Target, a VOC family protein from Ruegeria: MPHVSLKNTITFAISVRDRHVSADWYRDMLGFELTHHIDEAGWSEMRTNVDGVTLGLGEQAEPSPGNCVPVYEVGDIATARGALEAAGVAFDGPTETIEGMVSTATFYDPDRNAMMLAQDLTGG

Starting design, an 84-residue minibinder: SIREELEREKRKLAEILRVLRQHFPGDEEANEMIGLILRTLIEPRGQGLERMLRAVKAFLEMTREWADRHNPEAARRVREILAR

A model of the two together, with the target as the first chain:
Amino acid sequence: MPHVSLKNTITFAISVRDRHVSADWYRDMLGFELTHHIDEAGWSEMRTNVDGVTLGLGEQAEPSPGNCVPVYEVGDIATARGALEAAGVAFDGPTETIEGMVSTATFYDPDRNAMMLAQDLTGG
Amino acid sequence: SIREELEREKRKLAEILRVLRQHFPGDEEANEMIGLILRTLIEPRGQGLERMLRAVKAFLEMTREWADRHNPEAARRVREILAR
Repeated sequence: MPHVSLKNTITFAISVRDRHVSADWYRDMLGFELTHHIDEAGWSEMRTNVDGVTLGLGEQAEPSPGNCVPVYEVGDIATARGALEAAGVAFDGPTETIEGMVSTATFYDPDRNAMMLAQDLTGG
Repeated sequence: SIREELEREKRKLAEILRVLRQHFPGDEEANEMIGLILRTLIEPRGQGLERMLRAVKAFLEMTREWADRHNPEAARRVREILAR
């Protein structure tokens, strides 16, 4: 049994210089489908070829190579975090909560690759 | 202050999302919209308070427009929350 129970979804969050240029690139090169541009937040989403897997594009002036952060959904982030910490997994600071909407927590694998847990608090 | 306004608008959005979950259980389009909102608010590169406030306001507008198109009772409840 794994230490945590992940939902069957993943969001890959990457930083890019120009969300519209990148969205066109992913469409043309990999066949991904643009679903939303949220200009006020500097965020765009693309549906990948894999059901349940979303590519998120966050706009940044100077994106670094290798900036991808996988985001995994869980049903209970406190339980998941507790289990991972008991197994020796390092987390970056406290679990962050936007009340009534979402909780997140960043953690690392043995090589310090960053990943994130997220819990939907809206009743979904 | 901007911080106080942001917290008030975030509470409105949270309440609206709860209303939409109640009126549209299992609805794929509603689930997609809510998921987009939540993922956007946790973006890896969060910006300052003003950008967050603009994002929250954009989502308040998006949810109002969506509710107006899909269910009159949900629309009334959403508009009541926005009017507070």

The site is mostly strand, edged by loops and a short helix. Binder helix 1 lies against target Met101 and Thr122, with binder Arg21 forming a salt bridge to target Asp120. Helix 2 crosses the strands, pairing binder Arg39 with target Glu45, while helix 3 meets target Ile38, Glu40 and Ala41.

All structures and outcomes here are computed, and none is measured. Each trial makes swaps in the template, the best design so far.

## Trial 1

What do L13I and R21Y in helix 1 do alongside L36K and R39Q in helix 2?

Result: Predicted affinity is far lower, and the binder shifts. Both arginine salt bridges, to target Asp120 and Glu45, disappear, and binder Lys36 keeps only target His36 of leucine's three partners. Lost charge pairing is a plausible cause.

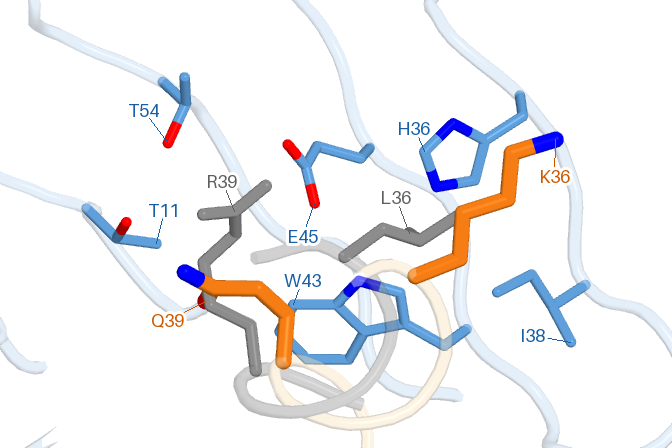
R39Q and L36K near target His36, Ile38 and Glu45, with old side chains gray, new ones orange and target residues blue. Only one of the repeated predictions is pictured each time, with dashes for its possible hydrogen bonds; only those that persist from model to model count as bonds in the text.

## Trial 2

How do L38M in helix 2 and F59W in helix 3 fare?

Result: The design ranks far lower. Binder Met38 adds target Val102, and the bulkier Trp59 still meets target Ile38. However, the binder moves, and its Leu13 and Ala14 leave target Met101, suggesting that the new shapes disturb the fit.

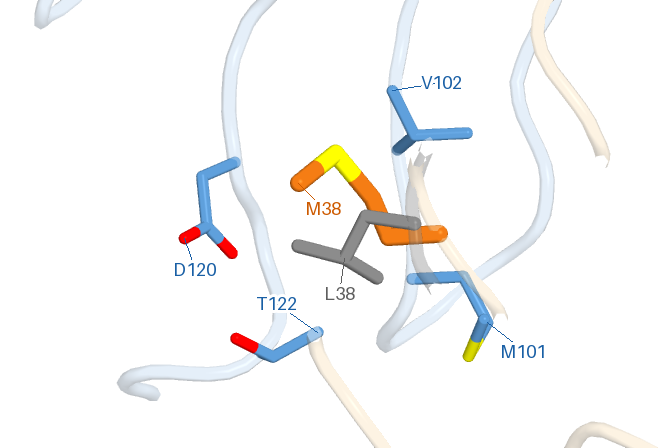
L38M beside target Met101, Val102, Asp120 and Thr122.

## Trial 3

What follows from L17K with R39Y?

Result: The modelled interface deteriorates sharply, with no reliable placement of the binder. Lysine puts a charge where leucine covered the target's nonpolar Met101, and tyrosine cannot form a salt bridge with target Glu45. Either could be responsible.

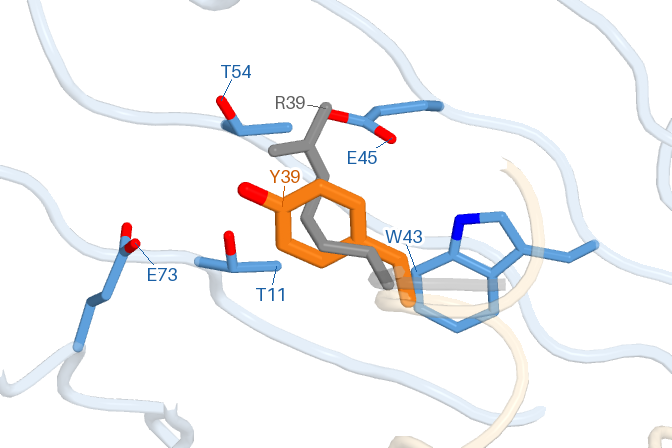
R39Y near target Thr11, Trp43 and Glu45.

## Trial 4

What happens with E32Q and I42T, both in helix 2?

Result: Predicted affinity is about unchanged, and the template stays. Binder Glu32 only grazed target Arg47, so it had little to lose. Binder Thr42, branched like isoleucine, still rests on target Val102 and Thr104.

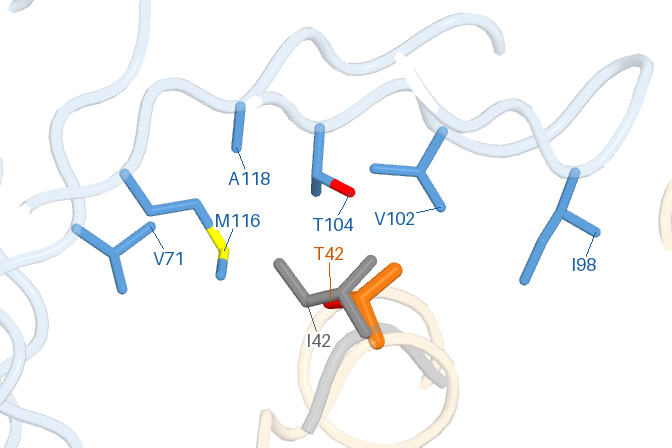
I42T beside target Val102, Thr104 and Met116.

## Trial 5

How does the binder respond to R39P, T40I, R54Y and M62S?

Result: The set is expected to reduce affinity greatly, and the binding position becomes uncertain. Proline removes the charge facing target Glu45 and may distort helix 2. Binder Thr40, which lay against target Trp43, and two marginal helix 3 contacts also change, so the cause is unresolved.

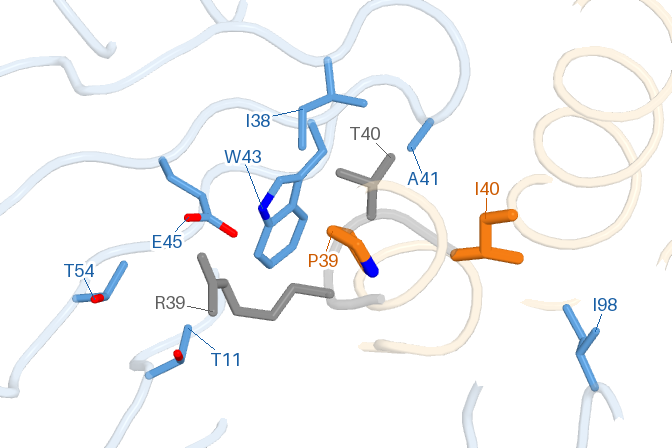
R39P and T40I near target Thr11, Trp43 and Glu45.

## Trial 6

Where do L17R, I34L, L36V and R39M lead?

Result: This variant ranks far lower and has no dependable bound arrangement. As in trial 3, a charge replaces the leucine on target Met101 while target Glu45 loses its arginine. Valine also shortens the side chain that faced target His36 and Ile38.

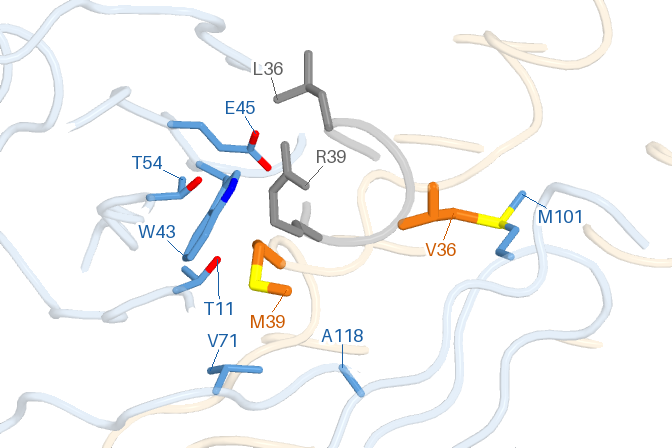
R39M and L36V near target Thr11, Trp43 and Glu45.

## Trial 7

What comes of K10E, H23E, E43H and A58F, spread over all three helices?

Result: Predicted affinity is higher, and this becomes the template. Binder Glu43 touched only target Trp43; histidine also reaches target Gly58 and hydrogen-bonds to the backbone of target Gly42 and Glu59. Binder Phe58 extends to the target's hydrophobic Ile38. Binder position 10 keeps its partners and 23 has no steady ones, so the two new rings are the likelier contributors, though neither is tested alone.

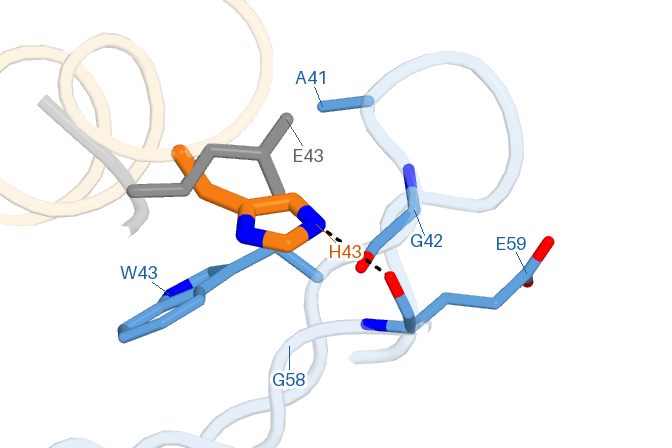
E43H among target Gly42, Trp43, Gly58 and Glu59.

## Trial 8

What is the effect of L36Y, R51E, A55L and F58M?

Result: The modelled interface deteriorates greatly. In the template, binder Arg51 pairs with target Glu59; glutamate, probably repelled, makes no lasting contact. Binder Met58 loses target Ile38, and binder Tyr36 loses target Glu45.

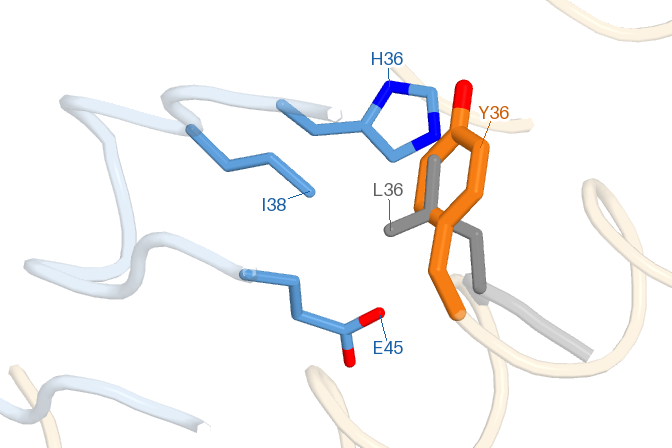
L36Y beside target His36, Ile38 and Glu45.

## Trial 9

How do E10V, T40Y, H43Y and R51F compare with the template?

Result: Together they rank far lower. Binder Tyr43 turns toward target Ala13 and Val69, giving up histidine's backbone hydrogen bonds. Binder Phe51 cannot form the salt bridge to target Glu59, and binder Tyr40 trades target Ile38 for Ala41. Aromatic packing seems a poor substitute for these polar links.

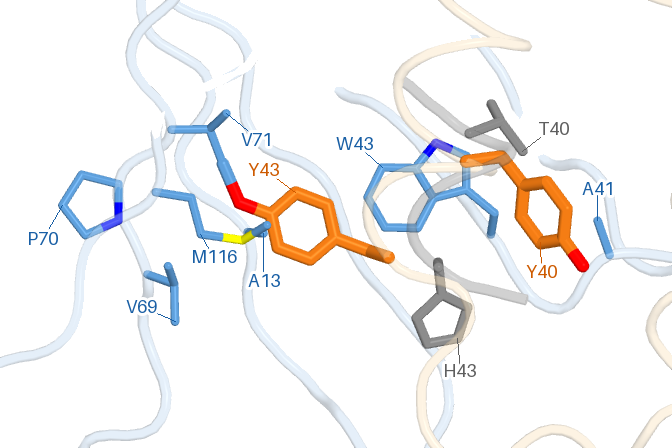
H43Y and T40Y near target Ala13, Ala41, Trp43 and Val69.

## Trial 10

What do E10M, R21Y, L38T and F58I bring?

Result: Predicted affinity is much lower. Binder Tyr21 lacks the salt bridge to target Asp120 and the hydrogen bond to target Thr122. The smaller Thr38 only skims the target's Met101 patch, and binder Ile58 misses target Ile38.

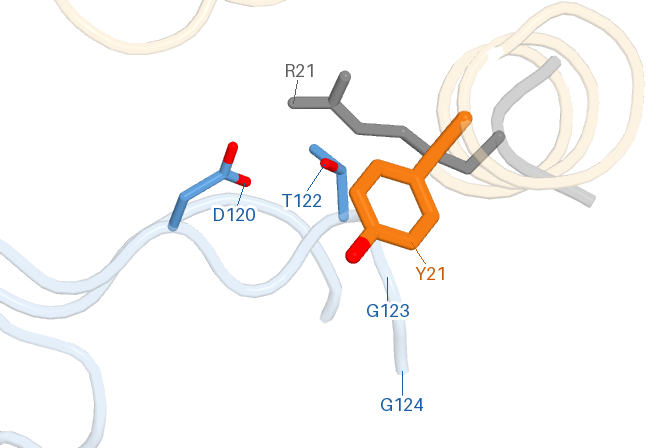
R21Y near target Asp120, Thr122 and Gly123.

## Trial 11

What happens when helix 2 takes R39N and H43Q?

Result: The pair is expected to reduce affinity. Binder Asn39 hydrogen-bonds to target Glu45 but offers no charge. Binder Gln43 bonds to the backbone of target Ala41 instead of Gly42 and Glu59, and touches fewer neighbours. Polarity alone appears insufficient.

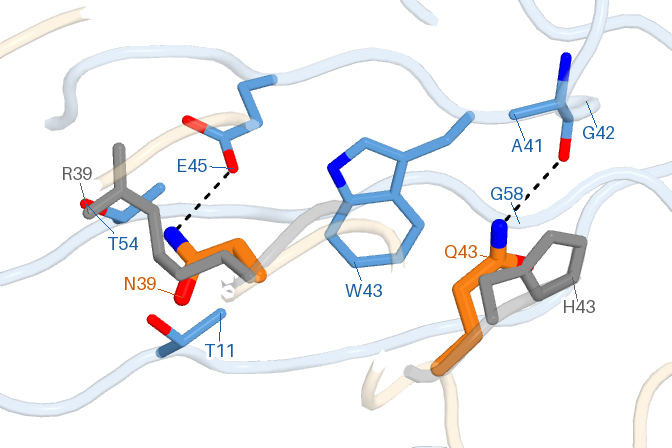
H43Q and R39N near target Ala41, Gly42, Trp43 and Glu45.

## Trial 12

How do L13K in helix 1 and M62E in helix 3 fare?

Result: The design ranks far lower, and its placement is unreliable. Both swaps put charges where nonpolar side chains faced hydrophobic target residues: Met101 for position 13 and, more loosely, Ile38 for 62. Burying either charge may be costly.

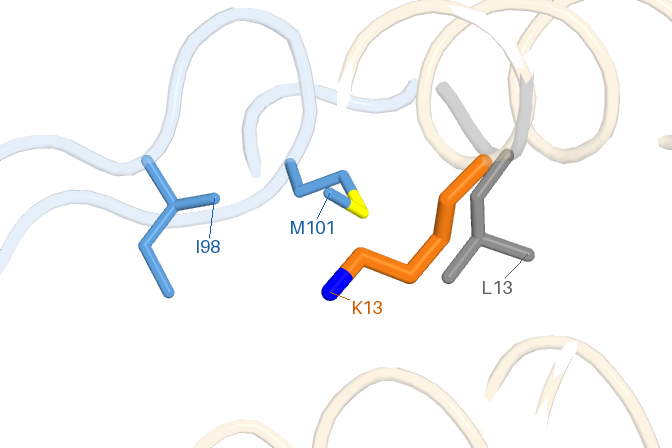
L13K near target Ile98 and Met101, with the variant laid onto the template's pose.

## Trial 13

What follows from E10K, H43Y, R45K and R51K?

Result: Predicted affinity is lower. Binder Lys45 loses arginine's links to target Glu96, Ile98 and Thr104, and binder Lys51 misses target Glu59. With charge preserved, arginine's reach and broad hydrogen-bonding tip may be what matters. Binder Tyr43 again forgoes the backbone bonds.

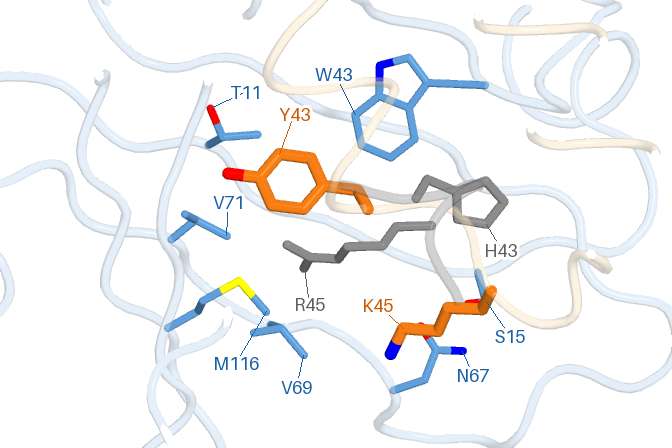
H43Y and R45K, with target Trp43, Val69 and Met116.

## Trial 14

What do R18Q in helix 1 and P44A in helix 2 do?

Result: The modelled interface improves, and both swaps enter the template. Binder Arg18 only brushed target Thr122, whereas glutamine rests against it and hydrogen-bonds to its backbone. Binder Ala44 has less contact with target Ala41 than proline had, but may suit the helix better. Binder Arg51 gains a backbone bond to that alanine, while binder His43 loses its bond to target Glu59.

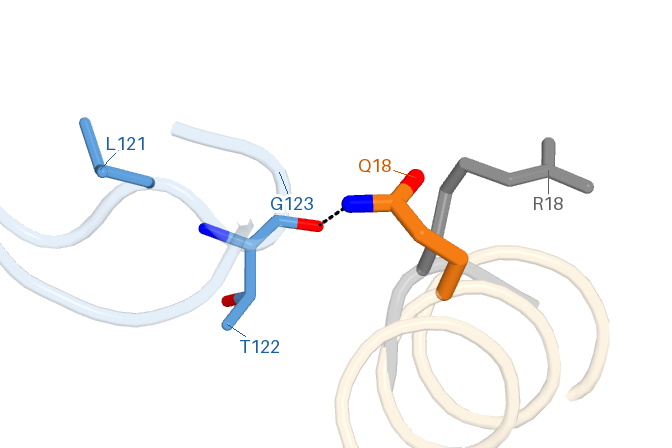
R18Q beside target Leu121, Thr122 and Gly123.

## Trial 15

Where do L17A, T40L, L41M and Q47N lead?

Result: They are expected to reduce affinity sharply. Binder Ala17 falls short of target Met101, and binder Met41 leaves it for target Ile98. Binder Leu40 adds target Ala41, which apparently cannot offset uncovering the methionine.

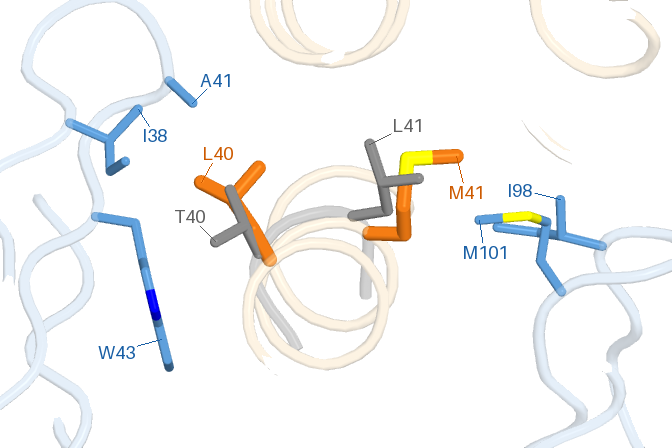
T40L and L41M near target Ile38, Trp43, Ile98 and Met101.

## Trial 16

What comes of E10N, L13I, L36M and A55Y?

Result: The variant ranks far lower. The first three keep their partners, and binder Tyr55 gains a backbone bond to target Glu40. Binder Arg51 loses target Ala41, perhaps crowded by the tyrosine, but the contacts do not fully explain so large a drop.

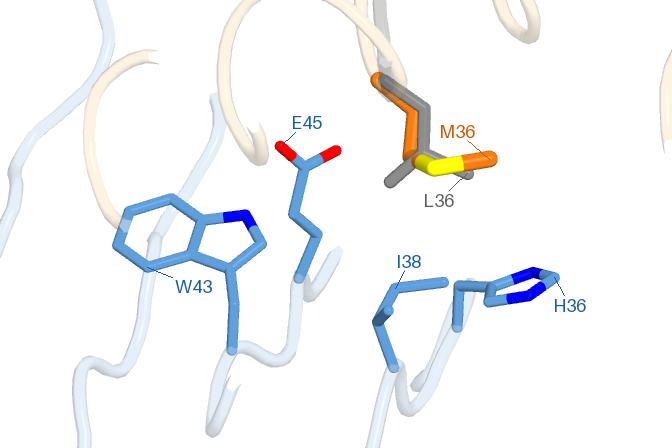
L36M beside target His36, Ile38 and Glu45.

## Trial 17

What is the effect of A44G, R45K, R51F and F58L?

Result: Predicted affinity is lower. Binder Lys45 touches target Glu96 without a salt bridge and loses the bond to target Thr104. Binder Phe51 gives up the links to target Glu59 and the nearby backbone, binder Leu58 misses target Ile38, and glycine may loosen helix 2.

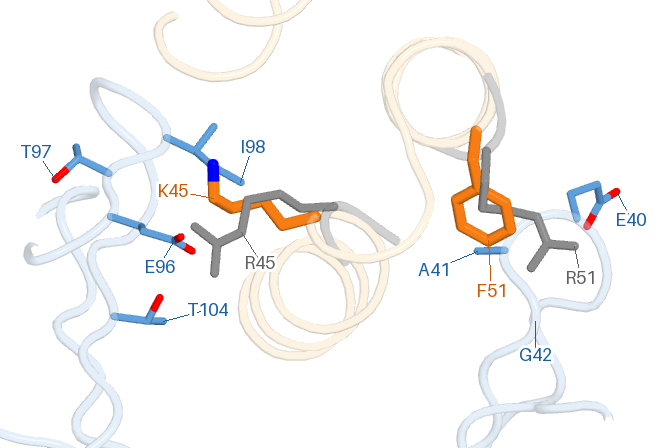
R45K and R51F near target Glu40, Ala41, Glu96 and Thr104.

## What the target wants

The best design comes from trial 14. It carries K10E, R18Q, H23E, E43H, P44A and A58F, ranks higher than the start and has a confidently predicted interface.

Final sequence: SIREELEREERKLAEILQVLRQEFPGDEEANEMIGLILRTLIHARGQGLERMLRAVKFFLEMTREWADRHNPEAARRVREILAR

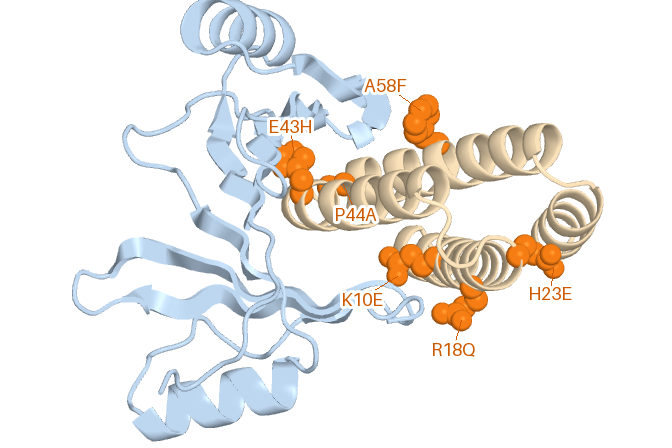
The final complex, with the target pale blue, the binder pale orange and side chains that differ from the start as orange spheres.

Because every trial combines swaps, preferences at single positions are inferences. The predictions favor binder arginines at 21, 39, 45 and 51, facing target Asp120, Glu45, Glu96 and Glu59 respectively. They favor leucines at 13, 17, 38 and 41 around target Met101, plus Leu36 and Phe58 against target Ile38. Binder His43 and Gln18 supply hydrogen bonds to the backbone of target Gly42 and Thr122, while binder positions 32 and 42 appear more tolerant.

The predictions disfavor charges at binder positions 13 and 17, smaller side chains at 17 and 38, and bulk at 55. They also weigh against replacing the four arginines, even with lysine at 45 and 51.